Changing a nanobody against a bacterial N-acetyltransferase, one residue at a time

The surface covered by this nanobody was mostly strands and loops, mixing acidic, basic and aromatic side chains. It belonged to a bacterial N-acetyltransferase domain-containing protein. All structures and outcomes here were computed, and none was measured in an experiment.

Target sequence: MSEHSVRHARWTRLTTDELYGIVRLRNRVFALEQRVTADDFDGRDREPDTEHWWFGADDDPVGYLRLVRPAPDEDHPAASEPPAWVIGRVATHPDHRGQGIAGRLVAGVLETHGHEPFVLHAQEYVAGLYERHGFVRFGAPYDEAGIRHVGMHRP

Starting nanobody: QVQLQESGGGLVQAGGSLRLSCAASGSDFSDNSLGWYRQAPGKQRELLASIDSSGRTDYADSVKDRFTISRDNAKNTVYLQINSLKPEDTAVYYCNSFRVKFGESRKSYWGQGTQVTVSS

Predicted starting complex, target first:
Amino acid sequence: MSEHSVRHARWTRLTTDELYGIVRLRNRVFALEQRVTADDFDGRDREPDTEHWWFGADDDPVGYLRLVRPAPDEDHPAASEPPAWVIGRVATHPDHRGQGIAGRLVAGVLETHGHEPFVLHAQEYVAGLYERHGFVRFGAPYDEAGIRHVGMHRP
Amino acid sequence: QVQLQESGGGLVQAGGSLRLSCAASGSDFSDNSLGWYRQAPGKQRELLASIDSSGRTDYADSVKDRFTISRDNAKNTVYLQINSLKPEDTAVYYCNSFRVKFGESRKSYWGQGTQVTVSS
């Protein structure tokens, strides 16, 4: 069983089972657990360059992240090159936390795209994960859903 | 879109004080986080103070006992009180407004800046 490796696909390559698994995980983490009120499914999941990255069974992933191309005015440190990718929607199933799943996902992304610059907006208490992968903090911290966040970039 | 206009800069003797203002136009000021930065010639822009939509403030160590950020949501204005000014505080001071919501790209907006010059 190779469902416990890092997998990725663009929209047109996802099977319906993979898509449903991703939707279930994102709904569980962001809507049900974190009570995020912004639209999770923002239409960007189907953009040509968007990549879906997951860990676990294809129809029952336990870890996920999304890569999108930045908007033209995506914020980043002024002295750095504009990012090529934004990492977002980072989710780990609650029963599988503490097992390094998000780190495996990030490592997989960087193995494929690590020659290009990245931006993300992390919950501050997990910023150390990204710092171990070469991300550095930028900008002012902010609050979202009661949780402090910070911007991070990897040149 | 959001437009920001700083005011209140000028020439001041060392030890003096100034109150910088940044008036915002555009939507949803109360939802945004605001920050004050400065940039001296030949240096990188540095974050001095920030205030988020919940009113939480953060300060750089170099200014934490001399500078105070505040916001007035009714007037769409953020302020920076800068006390006990030193010649090394000479810089262009910028305000910044930003919002990131659920990983959606939200634009970071900057004012044109206001010059603060501290004479010895």
């Amino acid at each position: 069983m190779s469902e416990h490796s890092v997998r990725h696909a663009r929209w047109t390559r996802l099977t319906t089972d993979e898509l449903y698994g991703i939707v279930r995980l994102r709904n569980r983490v962001f809507a049900l657990e974190q009570r995020v009120t912004a639209d999770d499914f923002d239409g960007r999941d189907r953009e040509p360059d968007t990549e879906h990255w997951w860990f676990g069974a294809d129809d029952d992933p336990v870890g996920y992240l999304r890569l999108v191309r930045p908007a033209p005015d995506e914020d980043h440190p002024a002295a750095s090159e504009p990012p090529a990718w934004v990492i977002g929607r980072v989710a780990t199933h609650p029963d599988h936390r503490g097992q390094g799943i998000a780190g495996r996902l990030v490592a997989g992304v960087l193995e494929t795209h690590g020659h290009e610059p990245f931006v993300l907006h992390a919950q501050e208490y997990v910023a150390g994960l990204y710092e171990r992968h070469g991300f550095v903090r930028f900008g002012a911290p902010y609050d979202e859903a009661g949780i402090r966040h910070v911007g991070m970039h990897r040149p | 879109q959001v437009q920001l206009q700083e005011s209140g800069g000028g020439l001041v003797q060392a030890g003096g004080s100034l109150r910088l203002s940044c008036a915002a136009s555009g939507s949803d000021f109360s939802d945004n986080s605001l920050g004050w930065y400065r940039q001296a010639p030949g240096k990188q822009r540095e974050l001095l103070a920030s205030i988020d939509s919940s009113g939480r403030t953060d300060y750089a160590d170099s200014v934490k006992d001399r500078f105070t950020i505040s916001r007035d949501n009714a007037k769409n204005t953020v302020y920076l009180q800068i006390n006990s000014l030193k010649p090394e505080d000479t810089a262009v001071y910028y305000c910044n407004s930003f919002r990131v919501k659920f990983g959606e790209s939200r634009k970071s907006y900057w004012g044109q800046g206001t010059q603060v010059t501290v004479s010895s």

Residues are numbered sequentially along each chain, without an antibody numbering scheme. CDR1, CDR2 and CDR3 are the nanobody's three variable loops.

1. Lys101Pro changed a CDR3 lysine that rested against the target's Ala38. If tested, it should come out behind the starting design, which was retained. No reliable binding pose emerged, perhaps because proline restricted the loop's backbone.

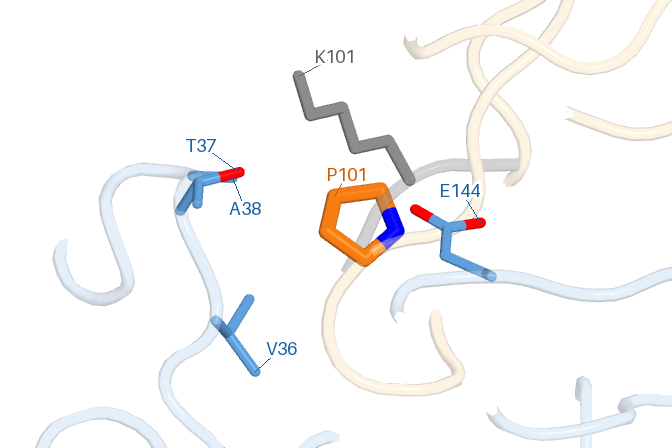
Lys101Pro near target Val36, Ala38 and Glu144, with the old side chain gray, the new one orange and target residues blue. The close-ups each come from a single predicted structure, whose polar contacts are dashed; the text counts only contacts that most of the models share.

2. Gly103Ser added a side chain where CDR3 had no consistent contact. The variant was predicted to engage the target more strongly than the start and became the best design so far. Ser103 hydrogen-bonded to target Tyr142, Glu144 and His149, suggesting that a small hydroxyl suited this polar site. Elsewhere, binder Glu104 gained contact with Val68 and a salt bridge to Arg89, and binder Arg106 gained a backbone hydrogen bond to Glu74. Binder Lys101 left Ala38, and binder Phe102 lost its backbone bond to Arg89.

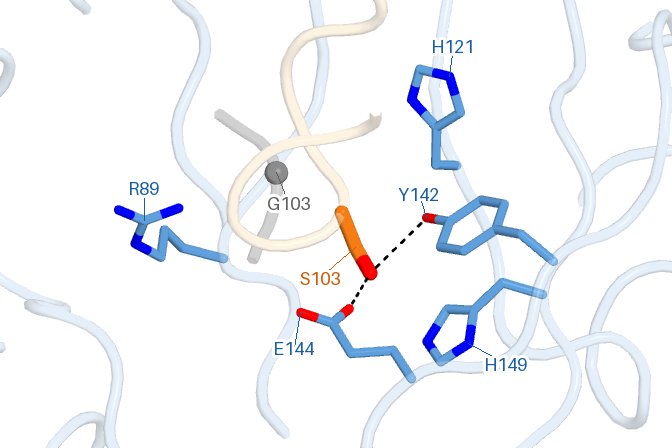
Gly103Ser with target Tyr142, Glu144 and His149.

3. Val100Thr altered a CDR3 valine packed against target His121 and Tyr142. The computed verdict was strongly detrimental, and valine stayed. The variant could not be placed with confidence. Threonine nearly matches valine in shape, so its hydroxyl may have been unwelcome against these rings.

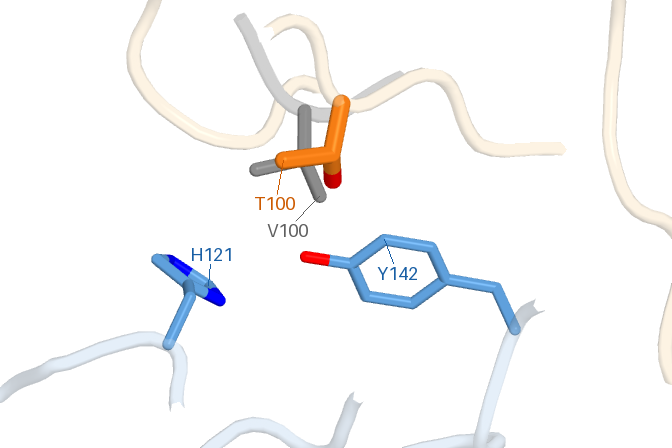
Val100Thr with target His121 and Tyr142.

4. Val100Leu put a longer hydrophobic side chain at the same contact with target His121 and Tyr142. It would be expected to fall far behind the best design so far, and was dropped. No dependable pose was found, suggesting that shape mattered here as well as hydrophobicity.

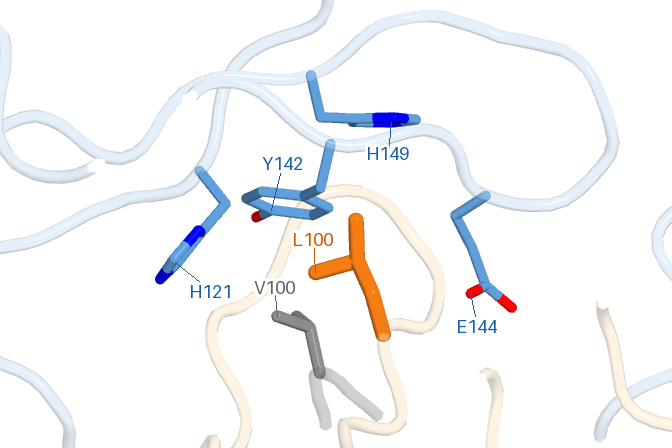
Val100Leu with target His121, Tyr142, Glu144 and His149.

5. Asp52Arg reversed the charge of a CDR2 aspartate that hydrogen-bonded to the backbone of target Asp143, close to that residue's own negative charge. Predicted binding was much weaker, and the change was discarded. The pose was uncertain. Arginine may have been too bulky, or been repelled by target Arg148.

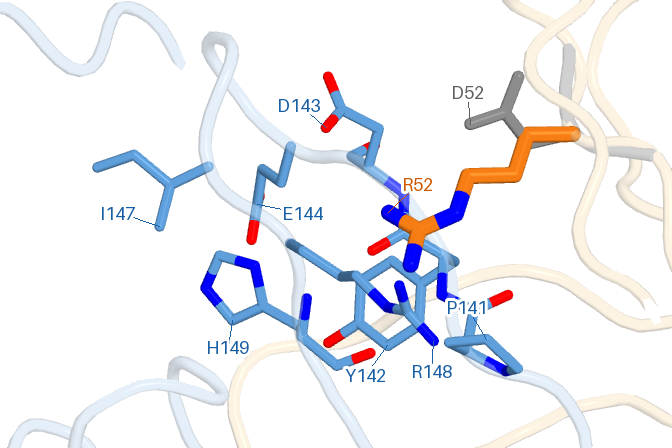
Asp52Arg laid onto the earlier design's pose, with target Tyr142, Asp143 and Arg148.

6. Asp52Glu lengthened the same residue beside target Asp143 while keeping its charge. The predicted effect was inconsequential, so aspartate remained. Glu52 preserved the backbone hydrogen bond and lay against target Tyr142 and Asp143, while binder Arg106 reached Phe138. The like charges stayed close, and the extra packing brought no evident benefit.

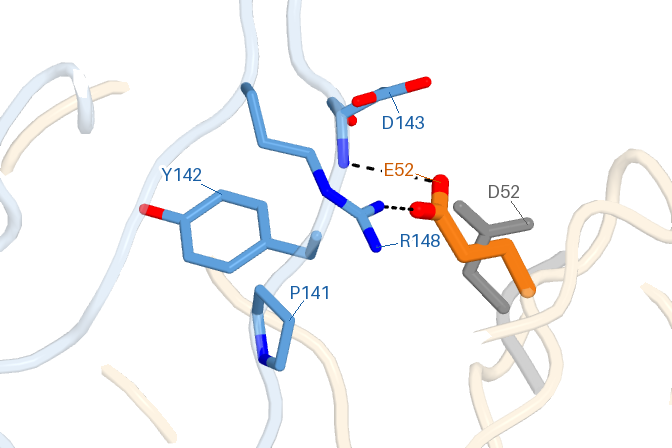
Asp52Glu with target Pro141, Tyr142, Asp143 and Arg148.

7. Glu104Lys replaced a CDR3 glutamate that sat near target Asp42, touched Val68 and formed salt bridges with Arg66 and Arg89. In a test, it should trail the best design so far by a wide margin, and it was set aside. No convincing complex formed in the model. Facing the arginines with a positive charge probably cost more than any relief near Asp42 could repay.

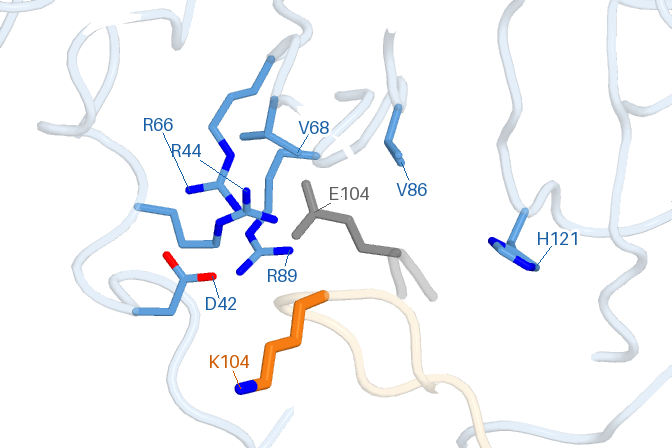
Glu104Lys laid onto the earlier design's pose, with target Asp42, Arg66 and Arg89.

8. Ser103Lys exchanged the serine bonded to target Tyr142, Glu144 and His149 for a long, basic residue. The variant was modelled as binding less strongly, so serine stayed. Lys103 only leaned on His149, and the missing hydrogen bonds likely explained the decline.

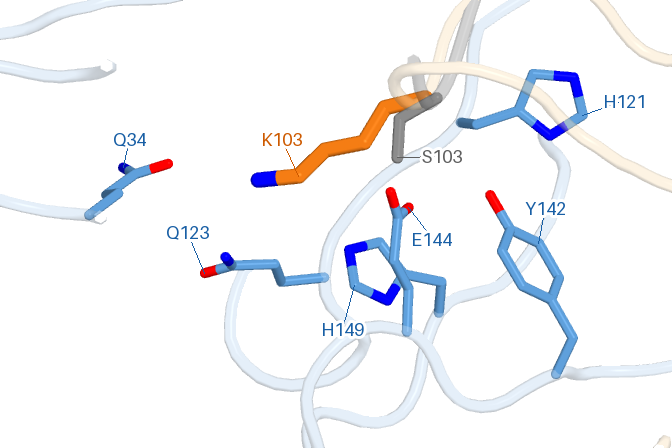
Ser103Lys with target Tyr142, Glu144 and His149.

9. Phe102Tyr added a hydroxyl to a CDR3 ring nestled among target Phe30, Val36, Ala38, Asp39, Asp40 and Arg89. The computed verdict was beneficial, and the change was carried forward with Gly103Ser. Yet Tyr102 touched only Ala38, and binder Ser103 lost its hydrogen bond to Tyr142. The contacts did not explain this gain.

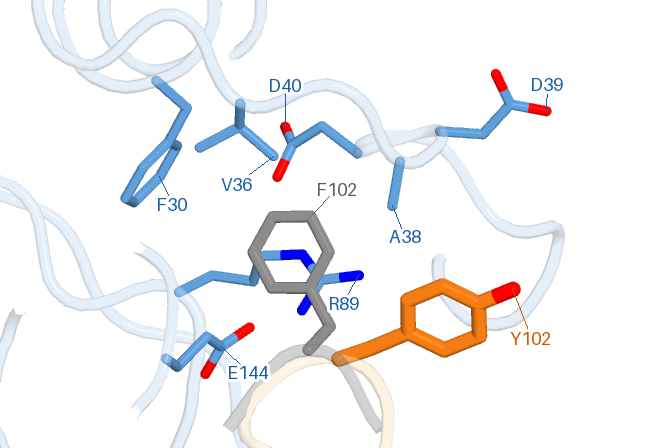
Phe102Tyr with target Phe30, Val36, Ala38, Asp39, Asp40 and Arg89.

10. Ser33Leu enlarged a CDR1 serine that just grazed target Tyr142. If made, this variant should land well behind the best design so far, and it was not kept. Its placement was unresolved, possibly because leucine needed more room than the interface offered.

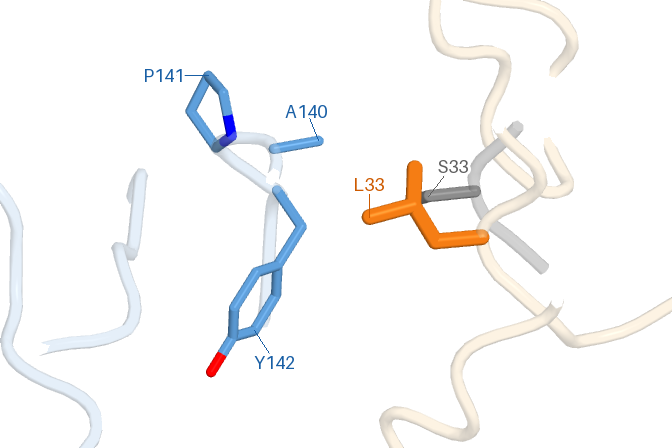
Ser33Leu with target Ala140, Pro141 and Tyr142.

11. Phe98Tyr added a hydroxyl to the CDR3 ring lying on target Ala140 and Tyr142. The variant was predicted to engage the target far less strongly, and phenylalanine was retained. There was no trustworthy pose to inspect, but this patch may have required a closely fitting, nonpolar ring.

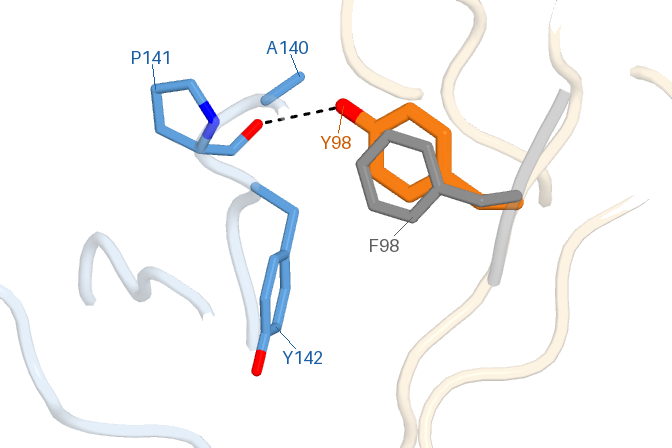
Phe98Tyr with target Ala140, Pro141 and Tyr142.

12. Tyr102Glu swapped the binder tyrosine touching target Ala38 for an acid. The prediction was sharply unfavorable, so tyrosine stayed. The model settled on no clear pose. Losing the ring and adding negative charge near several target aspartates could both have contributed.

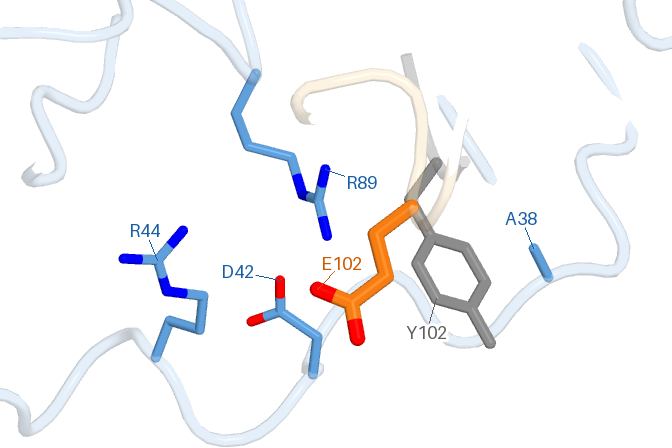
Tyr102Glu with target Ala38, Asp42, Arg44 and Arg89.

13. Phe98Asn put a small amide in place of the ring on target Ala140 and Tyr142. It would be expected to finish far behind the best design so far, and was rejected. The binding geometry was uncertain, again consistent with a need for nonpolar packing here.

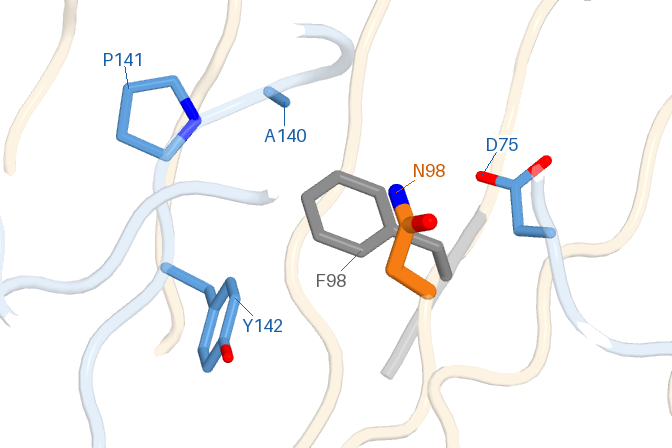
Phe98Asn with target Asp75, Ala140, Pro141 and Tyr142.

14. Val100Ile added one carbon to the valine against target His121 and Tyr142, preserving its branch near the backbone. Computed binding was much weaker, and valine was kept. No reliable pose appeared. Together with threonine and leucine, this pointed to a tight site sensitive to both size and polarity.

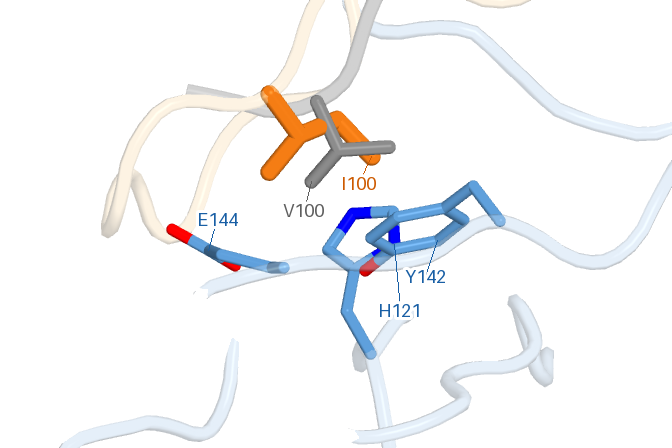
Val100Ile with target His121, Tyr142 and Glu144.

15. Ser108Asp introduced an acid at a CDR3 serine that touched and hydrogen-bonded to target Asp75. The predicted verdict was strongly beneficial, making this the best design so far. Asp108 lay against Asp75 and made a backbone hydrogen bond to it, despite their like charges. Binder Tyr102 gained a backbone bond to Glu144, and binder Ser105 a hydrogen bond to Glu74. Binder Arg106 picked up Pro77 while losing its packing on Asp75 and backbone bond to Glu74, and binder Glu104 left Val68. The benefit may have come from the whole loop settling differently, since the local charges alone would argue against it.

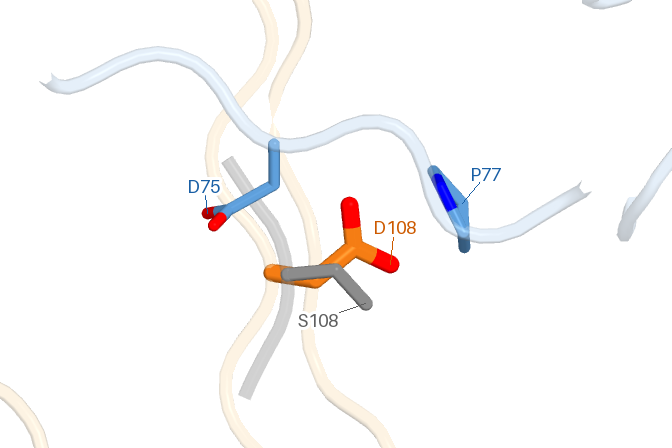
Ser108Asp with target Asp75 and Pro77.

16. Arg106Phe replaced a CDR3 arginine that paired backbones with target Asp75, packed against Pro77, His121 and Phe138, and hydrogen-bonded to His121. The variant was predicted to bind far less strongly, and arginine stayed. Phe106 kept the backbone pairing and packing and added contacts with target Asp75 and His76. Binder Glu104 reached Gly88, and the charge of binder Asp108 no longer sat close to Asp75. Losing the His121 hydrogen bond and a positive charge beside an acidic loop probably outweighed all of this.

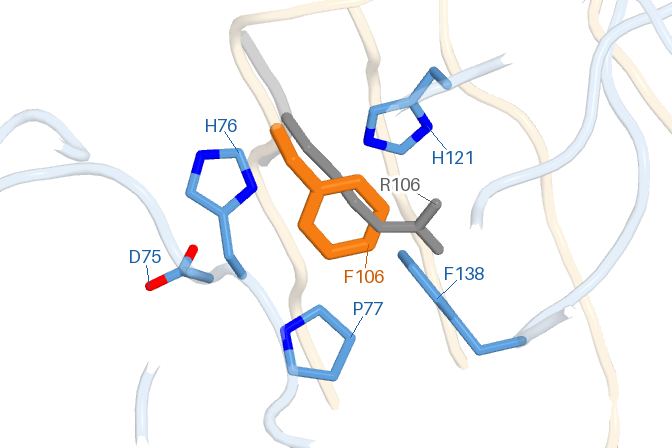
Arg106Phe with target Asp75, His76, Pro77, His121 and Phe138.

The best design overall was Phe102Tyr+Gly103Ser+Ser108Asp. It was predicted to be far better than the start, and its interface was modelled with confidence.

Final nanobody: QVQLQESGGGLVQAGGSLRLSCAASGSDFSDNSLGWYRQAPGKQRELLASIDSSGRTDYADSVKDRFTISRDNAKNTVYLQINSLKPEDTAVYYCNSFRVKYSESRKDYWGQGTQVTVSS

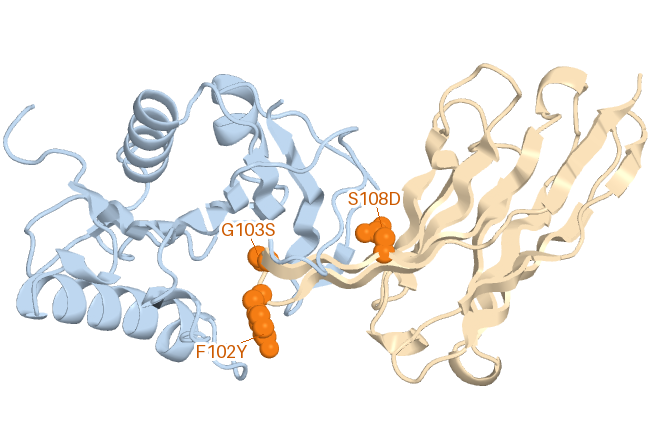
The final complex, with the target pale blue, the binder pale orange and the side chains changed from the start as orange spheres.

For this target, the predictions favored an interface carried mainly by CDR3. Its nonpolar contacts called for phenylalanine at binder position 98, against target Ala140 and Tyr142, and valine at 100, against His121 and Tyr142. An aromatic ring suited position 102 near target Ala38, with tyrosine preferred. The polar contacts favored a small hydrogen-bonding residue at 103 for target Glu144 and His149, an acid at 104 for Arg66 and Arg89, arginine at 106 for His121, and aspartate at 108 beside Asp75. In CDR2, either acid served at 52, while the unvaried Asp58 formed a salt bridge with target Arg148.

The predictions argued against reversing the charges at binder positions 52 and 104, and against proline at 101, glutamate at 102, bulky residues at 33 or 103, and even conservative changes at 98 or 100. They also disfavored trading arginine's charge and hydrogen bond at 106 for more packing.